Sequence changes in a nanobody against a DUF1844 domain protein

The target was a DUF1844 domain-containing protein from a Myxococcales bacterium, and the sequence shown may be one domain of it. DUF marks a domain of unknown function.

Target sequence: MTAPEPSLSDLAEFIAALALAAMGRSPIPGEELPVDRDRAQWLIGLIGKLEASLGPQVDATERQQIVQVLSQLRGLYAKL

The site lay across two helices and the loop after the first. One helix offered Asp10, Leu11, Glu13, Phe14, Ala16, Ala17 and Leu20, and the other offered Gln65, Gln68, Val69, Gln72, Leu73 and Leu76. The loop contributed Ser26, Pro27, Ile28, Pro29 and Glu31. The surface was therefore largely greasy, with acidic residues at its edges.

The binder was a nanobody, numbered sequentially along the chain shown.

Starting sequence: QVQLVESGGGSVQAGGSLRLSCAASGKTSSVAIYGWFRQAPGKEREGVAALFPKFGITYYADSVKGRFTVSLDNAKNTVYLQMNSLKPEDTALYYCAAIRFNTDPSAPSIRTYYWGQGTQVTVSA

Predicted structure:
């Protein structure tokens, strides 16, 4: 494998993309997807568990990226 | 910042194949998703394929599934769209996009899109 290994923020972003899709938000502008509120809530919760599990070894920039993504997803979910 | 340059478009007969290329430069390590989009005259732009570069996971629109393949060459930072079994309905201007999540908590949108200029694909009957 020639690519660098994914970071924890990369993993959080991948789960975030799945959560956005579950909230009907395709990465493709204007595309409508079915909303699955329970799946979205579960995926957002998974990112929350990831964030809560971060130890001191995690870079401050990477930690902030995960926190920011989680905050944005919670805000979007609350408005469903 | 990410810059994208598409190439490989052209004219082919129905049933033919083309491979599109999208050369990415700049802060490509920040890209969470590469996407291919297309827009036919008088229609809305639609998604064709997506790739998560850090996980190698791909997604396809139903209309192209089984015919199109998206891939990434990490060494060249180049995304490809292999288009097989082309139909006249695939005629469109094809765009590459790079999508990143915003790291600024004050940003108005969770994602930022960077777009290429597009490359024309024309499929004749």
């Amino acid at each position: 494998m020639t690519a660098p290994e994914p970071s924890l923020s990369d993993l959080a972003e991948f789960i975030a993309a799945l959560a956005l899709a579950a909230m009907g938000r395709s990465p493709i502008p204007g595309e409508e997807l079915p909303v699955d509120r329970d799946r979205a809530q579960w995926l957002i919760g998974l990112i929350g568990k990831l964030e809560a599990s971060l130890g001191p070894q995690v870079d401050a920039t990477e930690r902030q990226q995960i926190v920011q993504v989680l905050s944005q997803l919670r805000g979007l979910y609350a408005k469903l | 910042q990410v810059q994208l340059v598409e190439s490989g478009g052209g004219s082919v007969q129905a049933g033919g194949s083309l491979r599109l290329s999208c050369a990415a430069s700049g802060k490509t390590s920040s890209v969470a998703i590469y996407g291919w989009f297309r827009q036919a005259p008088g229609k809305e732009r639609e998604g064709v394929a997506a790739l998560f570069p850090k996980f190698g996971i791909t997604y396809y629109a139903d209309s192209v599934k089984g015919r199109f393949t998206v891939s990434l060459d990490n060494a060249k930072n180049t995304v490809y769209l292999q288009m097989n079994s082309l139909k006249p309905e695939d005629t469109a201007l094809y765009y590459c996009a790079a999508i990143r999540f915003n790291t600024d908590p004050s940003a108005p949108s969770i994602r930022t899109y960077y777009w290429g200029q597009g490359t024309q694909v024309t499929v004749s009957a």

In the starting model, binder residues Phe52, Phe55 and Ile57 of CDR2 met target Phe14, and Lys54 formed a salt bridge with target Asp10. From CDR3, Phe101 and Ile110 covered the greasy helix faces. Structures and outcomes alike were computed with a structure prediction model, whose view of the interface served to rank each change; nothing was measured in the laboratory.

1. The first mutant carried histidine in place of Ala50 and serine in place of Pro108. The modelled interface improved, and both edits were carried forward. Ala50, in CDR2, had made no steady contact with the target, whereas His50 rested against target Pro27. Residue 108, in CDR3, touched nothing steadily before or after. The new contact may have helped, but the two edits were not separated.

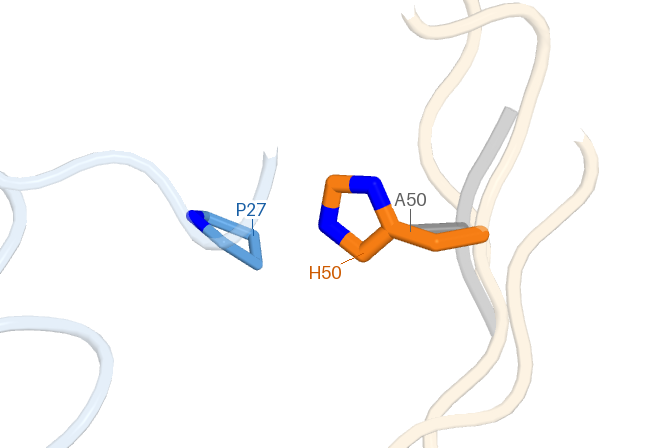
Close-up of histidine in place of Ala50, with the old side chain in gray, the new one in orange and target Pro27 in blue. Only one of the repeated predictions is pictured each time, with dashes for its possible hydrogen bonds; the text follows the consensus of the predictions, so the two can differ.

2. Glutamine in place of Phe52 and valine in place of Thr103 were tried next. This mutant ranked far lower than the parent sequence, which was kept. In the parent sequence, Phe52 of CDR2 lay against target Phe14 and Ala17, and Thr103 of CDR3 against target Gln65. With both edits the model no longer placed the binder reliably. A likely reason is that glutamine is polar and suits a greasy patch poorly.

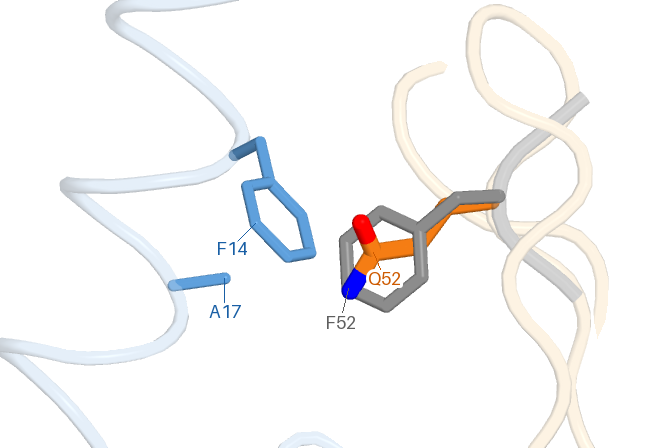
Close-up of glutamine in place of Phe52, with target Phe14 and Ala17 drawn.

3. The next mutant returned position 50 to alanine, in place of His50, and put aspartate in place of Ser109. It ranked higher, and both edits were kept. Ala50 now touched target Pro29 rather than Pro27, while Asp109, in CDR3, made no steady contact. Elsewhere, Phe52 gained target Ile28, and Tyr59 gained Ile28 and Glu31. The side chains of Arg111 and Tyr113 lost hydrogen bonds to the target backbone at Ser26 and Pro27. The contacts thus shifted in both directions and did not settle which edit mattered.

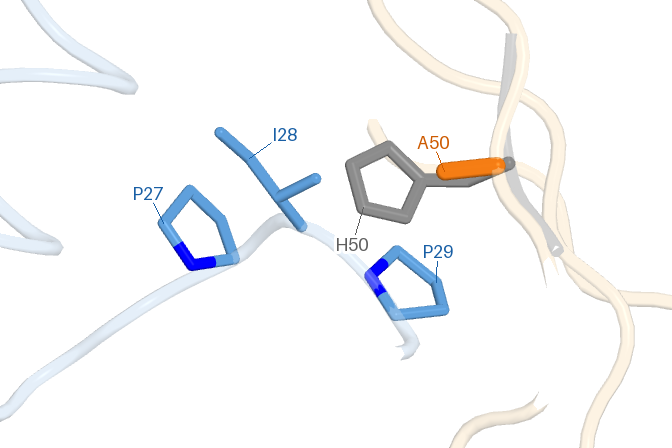
Close-up of alanine in place of His50, with target Pro27, Ile28 and Pro29 drawn.

4. Methionine in place of Ala50 was combined with leucine in place of Phe101. The modelled interface deteriorated, and the parent sequence stood. Phe101, in CDR3, had covered target Glu13, Ala16, Ala17 and Leu20; Leu101 kept Glu13 and added Val69 but lost the other three. Met50 met Ile28 instead of Pro29, and Tyr59 lost both its contacts. The smaller, non-aromatic leucine probably filled the helix face less well, although Met50 may have contributed.

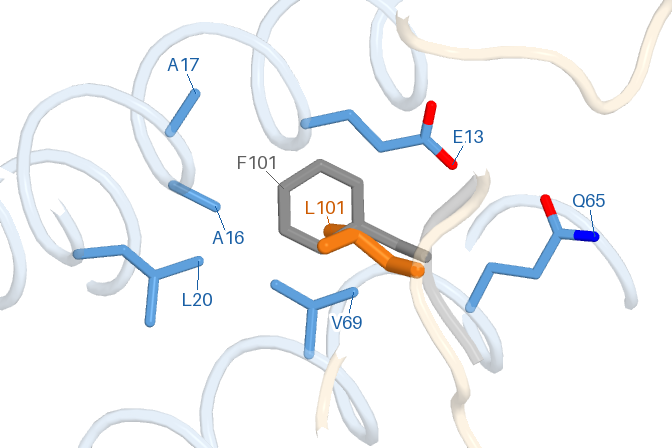
Close-up of leucine in place of Phe101, with target Glu13, Ala16, Ala17, Leu20, Gln65 and Val69 drawn.

5. With valine in place of Ala50 and glycine in place of Tyr59, the mutant ranked lower, and neither edit was kept. Both positions are in CDR2. Tyr59 had lain against target Ile28 and Glu31, and Ala50 against Pro29; all these contacts disappeared. Glycine has no side chain with which to replace the tyrosine ring, which plausibly explains part of the loss. Hydrogen bonds from Arg111 and Tyr113 to the target backbone returned without rescuing the ranking.

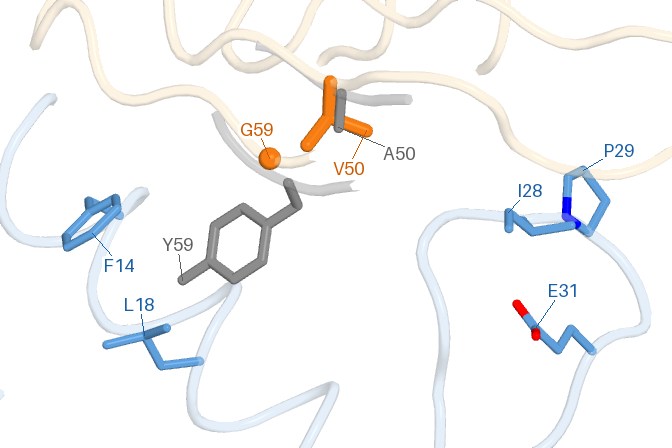
Close-up of glycine in place of Tyr59 and valine in place of Ala50, with target Phe14, Leu18, Ile28, Pro29 and Glu31 drawn.

6. Three edits came together here: leucine in place of Ile57, leucine in place of Tyr59 and isoleucine in place of Pro105. The modelled interface deteriorated severely, and the parent sequence was retained. Leu57, in CDR2, still met target Phe14. Leu59 lost Ile28 and Glu31, and Ile105, in CDR3, lost Gln68. Leucine lacks the aromatic ring of tyrosine, which may have mattered at position 59, but the three effects could not be divided.

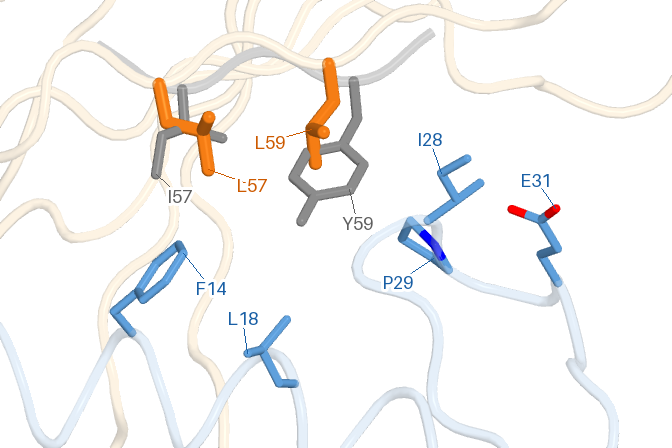
Close-up of leucine in place of Tyr59 and of Ile57, with target Phe14, Leu18, Ile28, Pro29 and Glu31 drawn.

7. Tryptophan in place of Phe55, glutamine in place of Pro105 and glutamate in place of Arg111 made up the next mutant. It fell far below the parent sequence and was set aside. Trp55, in CDR2, kept all the target contacts of Phe55: Pro6, Asp10, Leu11 and Phe14. Gln105 only grazed Gln64 and Gln68. At the end of CDR3, Arg111 had touched Leu20 and Pro27 and hydrogen-bonded to the backbone of Arg25; Glu111 retained only Leu20. A charged acid beside greasy Leu20 was probably unfavorable, though the share of each edit is unknown.

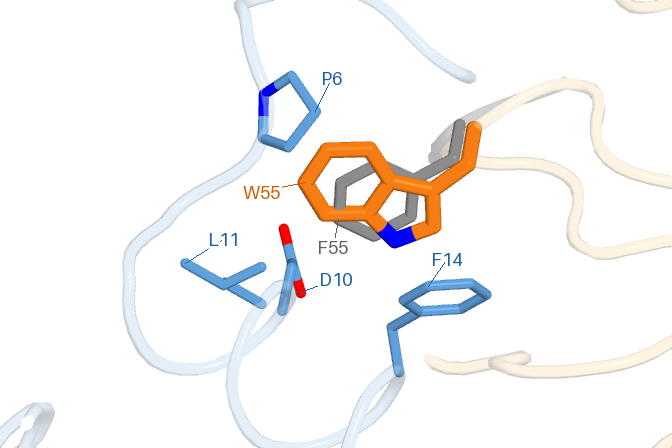
Close-up of tryptophan in place of Phe55, with target Pro6, Asp10, Leu11 and Phe14 drawn.

8. Isoleucine in place of Pro105 was paired with valine in place of Ile110, both in CDR3. The result ranked far lower, so the parent sequence remained. Ile110 had been set against target Leu20, Gln72 and Leu73, and Val110 lost Leu73. Ile105 exchanged a firm contact with Gln68 for faint ones with Gln68, Ser71 and Gln72. Valine is smaller than isoleucine and may have filled the groove less completely, but such modest contact changes do not fully account for so large a drop.

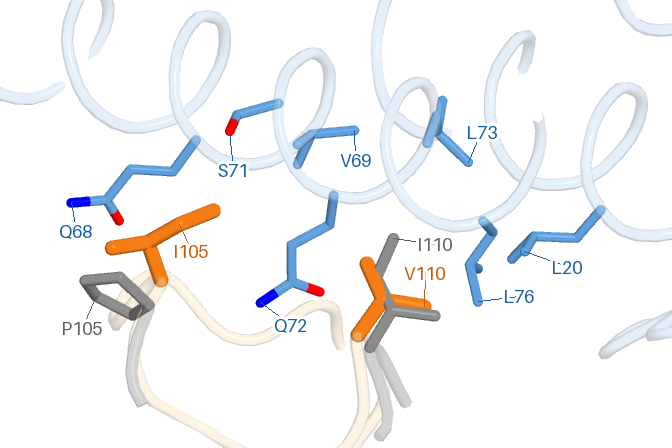
Close-up of valine in place of Ile110 and isoleucine in place of Pro105, with target Leu20, Gln68, Val69, Ser71, Gln72, Leu73 and Leu76 drawn.

9. The next edits were leucine in place of Ile33, serine in place of Phe55 and lysine in place of Arg111. The modelled interface collapsed, and nothing was carried forward. Ile33, in CDR1, had met target Pro27, while Phe55 had reached Pro6, Asp10, Leu11 and Phe14. No dependable placement of the mutant remained. Serine is small and polar, so it probably could not replace the phenylalanine, but the other two edits were not tested apart from it.

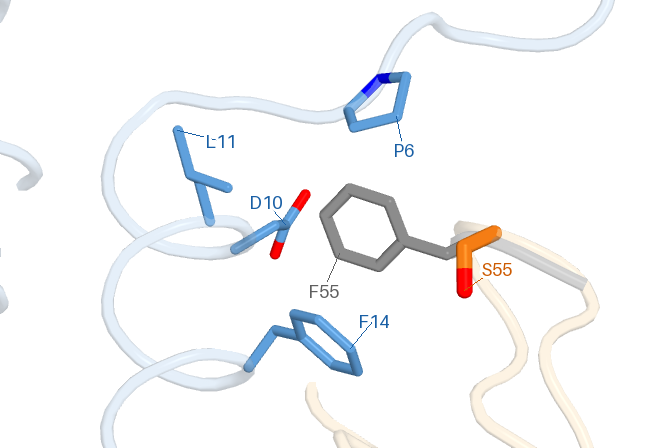
Close-up of serine in place of Phe55, laid onto the earlier design's pose, with target Pro6, Asp10, Leu11 and Phe14 drawn.

10. Alanine in place of Ile33 and isoleucine in place of Lys54 gave a mutant that ranked far lower, and the parent sequence was kept. Lys54, in CDR2, had held a salt bridge with target Asp10, and Ile33 had touched Pro27. The binder's position became uncertain in the model. Isoleucine carries no charge to pair with the aspartate, which is a reasonable partial explanation; the smaller Ala33 may also have weakened the predicted fit.

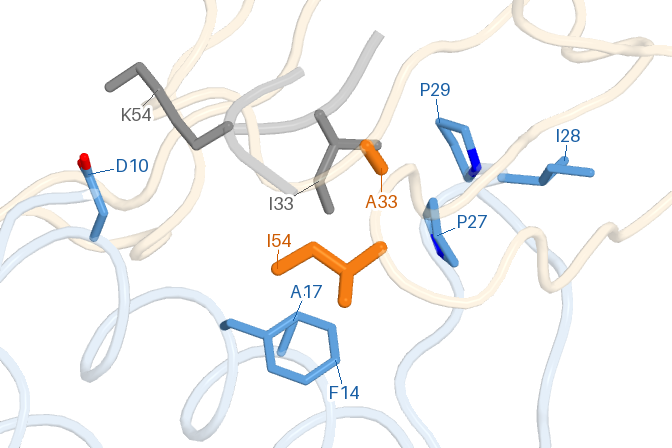
Close-up of alanine in place of Ile33 and isoleucine in place of Lys54, with target Asp10, Phe14, Ala17, Pro27, Ile28 and Pro29 drawn.

11. Three CDR3 edits followed: valine in place of Arg100, serine in place of Ala107 and leucine in place of Arg111. The modelled interface improved, and all three entered the parent sequence. Leu111 kept the contacts with target Leu20 and Pro27 but gave up the hydrogen bond to the backbone of Arg25. Val100 made no steady contact, and Ser107, like Ala107, only brushed Gln72. An uncharged side chain probably suits the greasy neighbors of position 111, although the gain belongs to the three edits jointly.

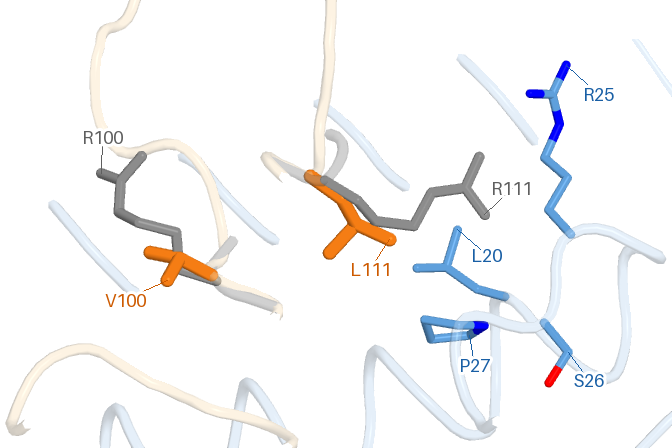
Close-up of leucine in place of Arg111 and valine in place of Arg100, with target Leu20, Arg25, Ser26 and Pro27 drawn.

12. Valine in place of Lys54 and tyrosine in place of Asp104 came next. This mutant ranked far lower, and the edits were dropped. Val54 still touched target Asp10 and also reached Pro6, but the salt bridge was gone. Tyr104, in CDR3, made only slight contact with Gln68 and Gln72. As with isoleucine at position 54, the missing positive charge is the likeliest cause, with the role of Tyr104 unresolved.

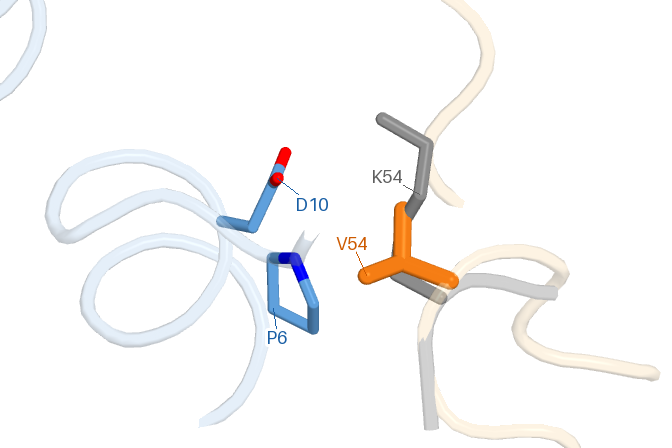
Close-up of valine in place of Lys54, with target Pro6 and Asp10 drawn.

13. Threonine in place of Ile33 and lysine in place of Phe101 were then combined. The modelled interface deteriorated greatly, leaving the parent sequence unchanged. Phe101 had lain against target Glu13, Ala16 and Leu20, and Ile33 against Pro27; the mutant had no trustworthy placement. A charged lysine probably sits poorly against Ala16 and Leu20, even with acidic Glu13 nearby.

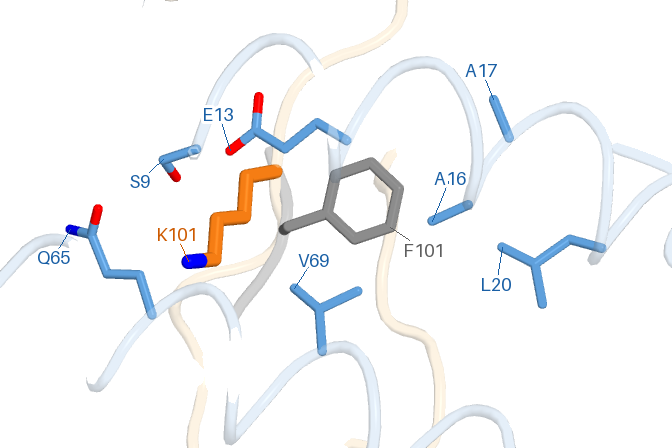
Close-up of lysine in place of Phe101, with target Ser9, Glu13, Ala16, Ala17, Leu20, Gln65 and Val69 drawn.

14. Glycine in place of Phe52, phenylalanine in place of Tyr59 and proline in place of Phe101 formed one mutant. It ranked far below the parent sequence and was not kept. Phe52 had covered target Phe14, Ala17 and Ile28, and Phe101 had covered Glu13, Ala16 and Leu20. The model could no longer settle the binder on its site. Losing two large aromatic side chains at once probably removed much of the greasy contact; the effect of Phe59 was hidden.

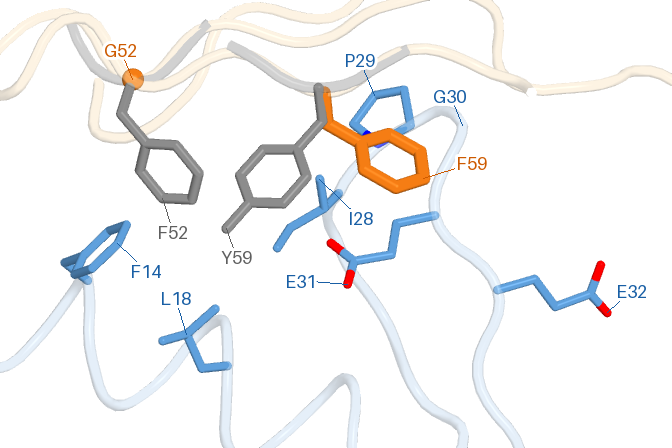
Close-up of phenylalanine in place of Tyr59 and glycine in place of Phe52, laid onto the earlier design's pose, with target Phe14, Leu18, Ile28, Pro29, Gly30, Glu31 and Glu32 drawn.

15. Serine in place of Thr103 and isoleucine in place of Tyr113 were introduced together in CDR3. The mutant ranked far lower, and the parent sequence stood. Thr103 had only skimmed target Gln65 and Gln68, and Tyr113 had only skimmed Ser26 and Pro27. The loss of a reliable placement was out of proportion to such faint contacts, which do not explain it.

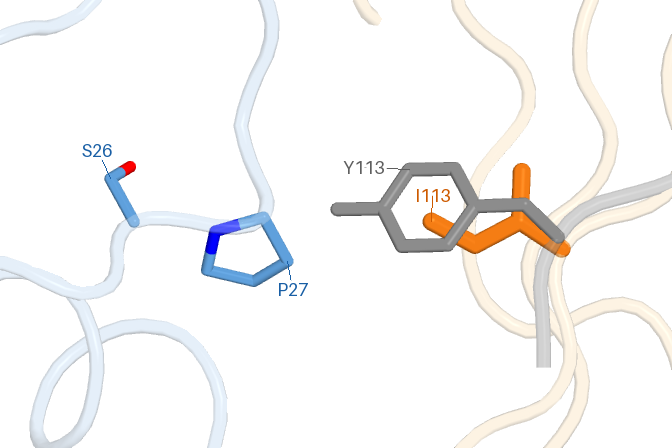
Close-up of isoleucine in place of Tyr113, laid onto the earlier design's pose, with target Ser26 and Pro27 drawn.

16. Methionine in place of Ile33 and isoleucine in place of Phe101 were next. The modelled interface again deteriorated greatly, and neither edit survived. Met33 still met target Pro27, but Ile101 kept only Glu13, losing Ala16 and Leu20, and the whole binder shifted on the target. Isoleucine is greasy but smaller than phenylalanine and not aromatic, which may be why it covered less of the helix.

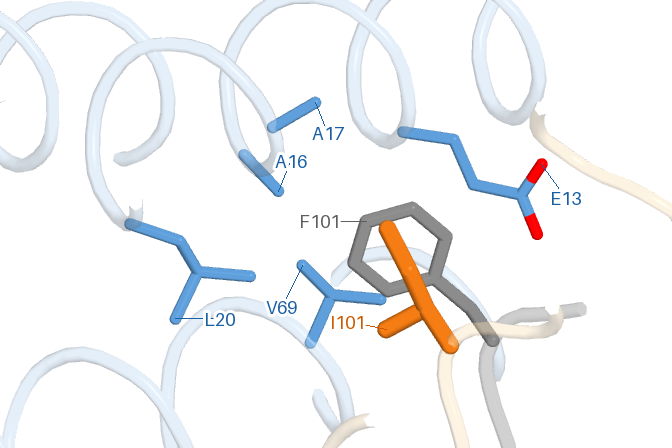
Close-up of isoleucine in place of Phe101, with target Glu13, Ala16, Ala17, Leu20 and Val69 drawn.

17. The last mutant had methionine in place of Phe52 and tyrosine in place of Ile110. It ranked far lower, and the parent sequence was unchanged. Phe52 had met target Phe14, Ala17 and Ile28, while Ile110 had met Leu20, Gln72, Leu73 and Leu76. No reliable placement was predicted. Methionine is greasy but lacks an aromatic ring, and tyrosine is bulkier and more polar than isoleucine; either difference may have contributed.

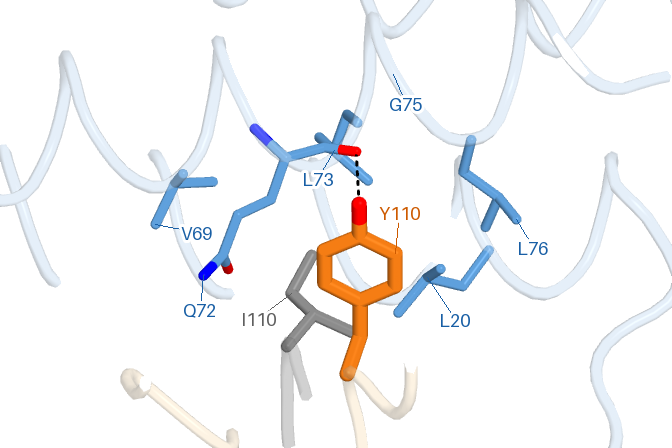
Close-up of tyrosine in place of Ile110, with target Leu20, Val69, Gln72, Leu73, Gly75 and Leu76 drawn.

The best design was therefore the mutant of the eleventh trial. It ranked far higher than the starting sequence, and its interface was modelled with confidence. It differed from the start by Val100, Ser107, Ser108, Asp109 and Leu111; position 50 had returned to alanine.

Final sequence: QVQLVESGGGSVQAGGSLRLSCAASGKTSSVAIYGWFRQAPGKEREGVAALFPKFGITYYADSVKGRFTVSLDNAKNTVYLQMNSLKPEDTALYYCAAIVFNTDPSSSDILTYYWGQGTQVTVSA

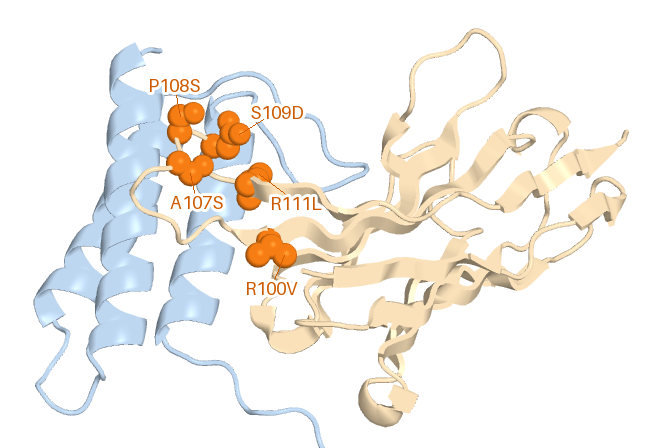
The whole final complex, with the target in pale blue, the binder in pale orange and the side chains that differ from the start as orange spheres.

What the predictions favored was a greasy, largely aromatic binder surface anchored by one positive charge. Phe52, Phe55 and Ile57 gathered around target Phe14, and Phe101 covered Glu13, Ala16 and Leu20. No replacement tried at these positions ranked higher; polar, charged or very small ones are best avoided, and even greasy substitutes came in mutants that ranked lower. Ile110 suited the groove by Leu20, Gln72, Leu73 and Leu76, and Ile33 suited Pro27. Lys54 should stay positive to face Asp10, since both uncharged replacements accompanied large losses. Tyr59 appeared useful beside Ile28 and Glu31, and a small alanine at position 50 served well near Pro29. At position 111, leucine was the one replacement found in an improved mutant, whereas glutamate and lysine appeared in much poorer ones. Pro105, Thr103 and Tyr113 are also better left alone, though their contacts do not fully show why. The gains came with changes in CDR3, several at residues with little or no steady contact, so such positions are reasonable places to explore. Because every mutant carried more than one edit, these lessons remain inferences about positions, not isolated effects.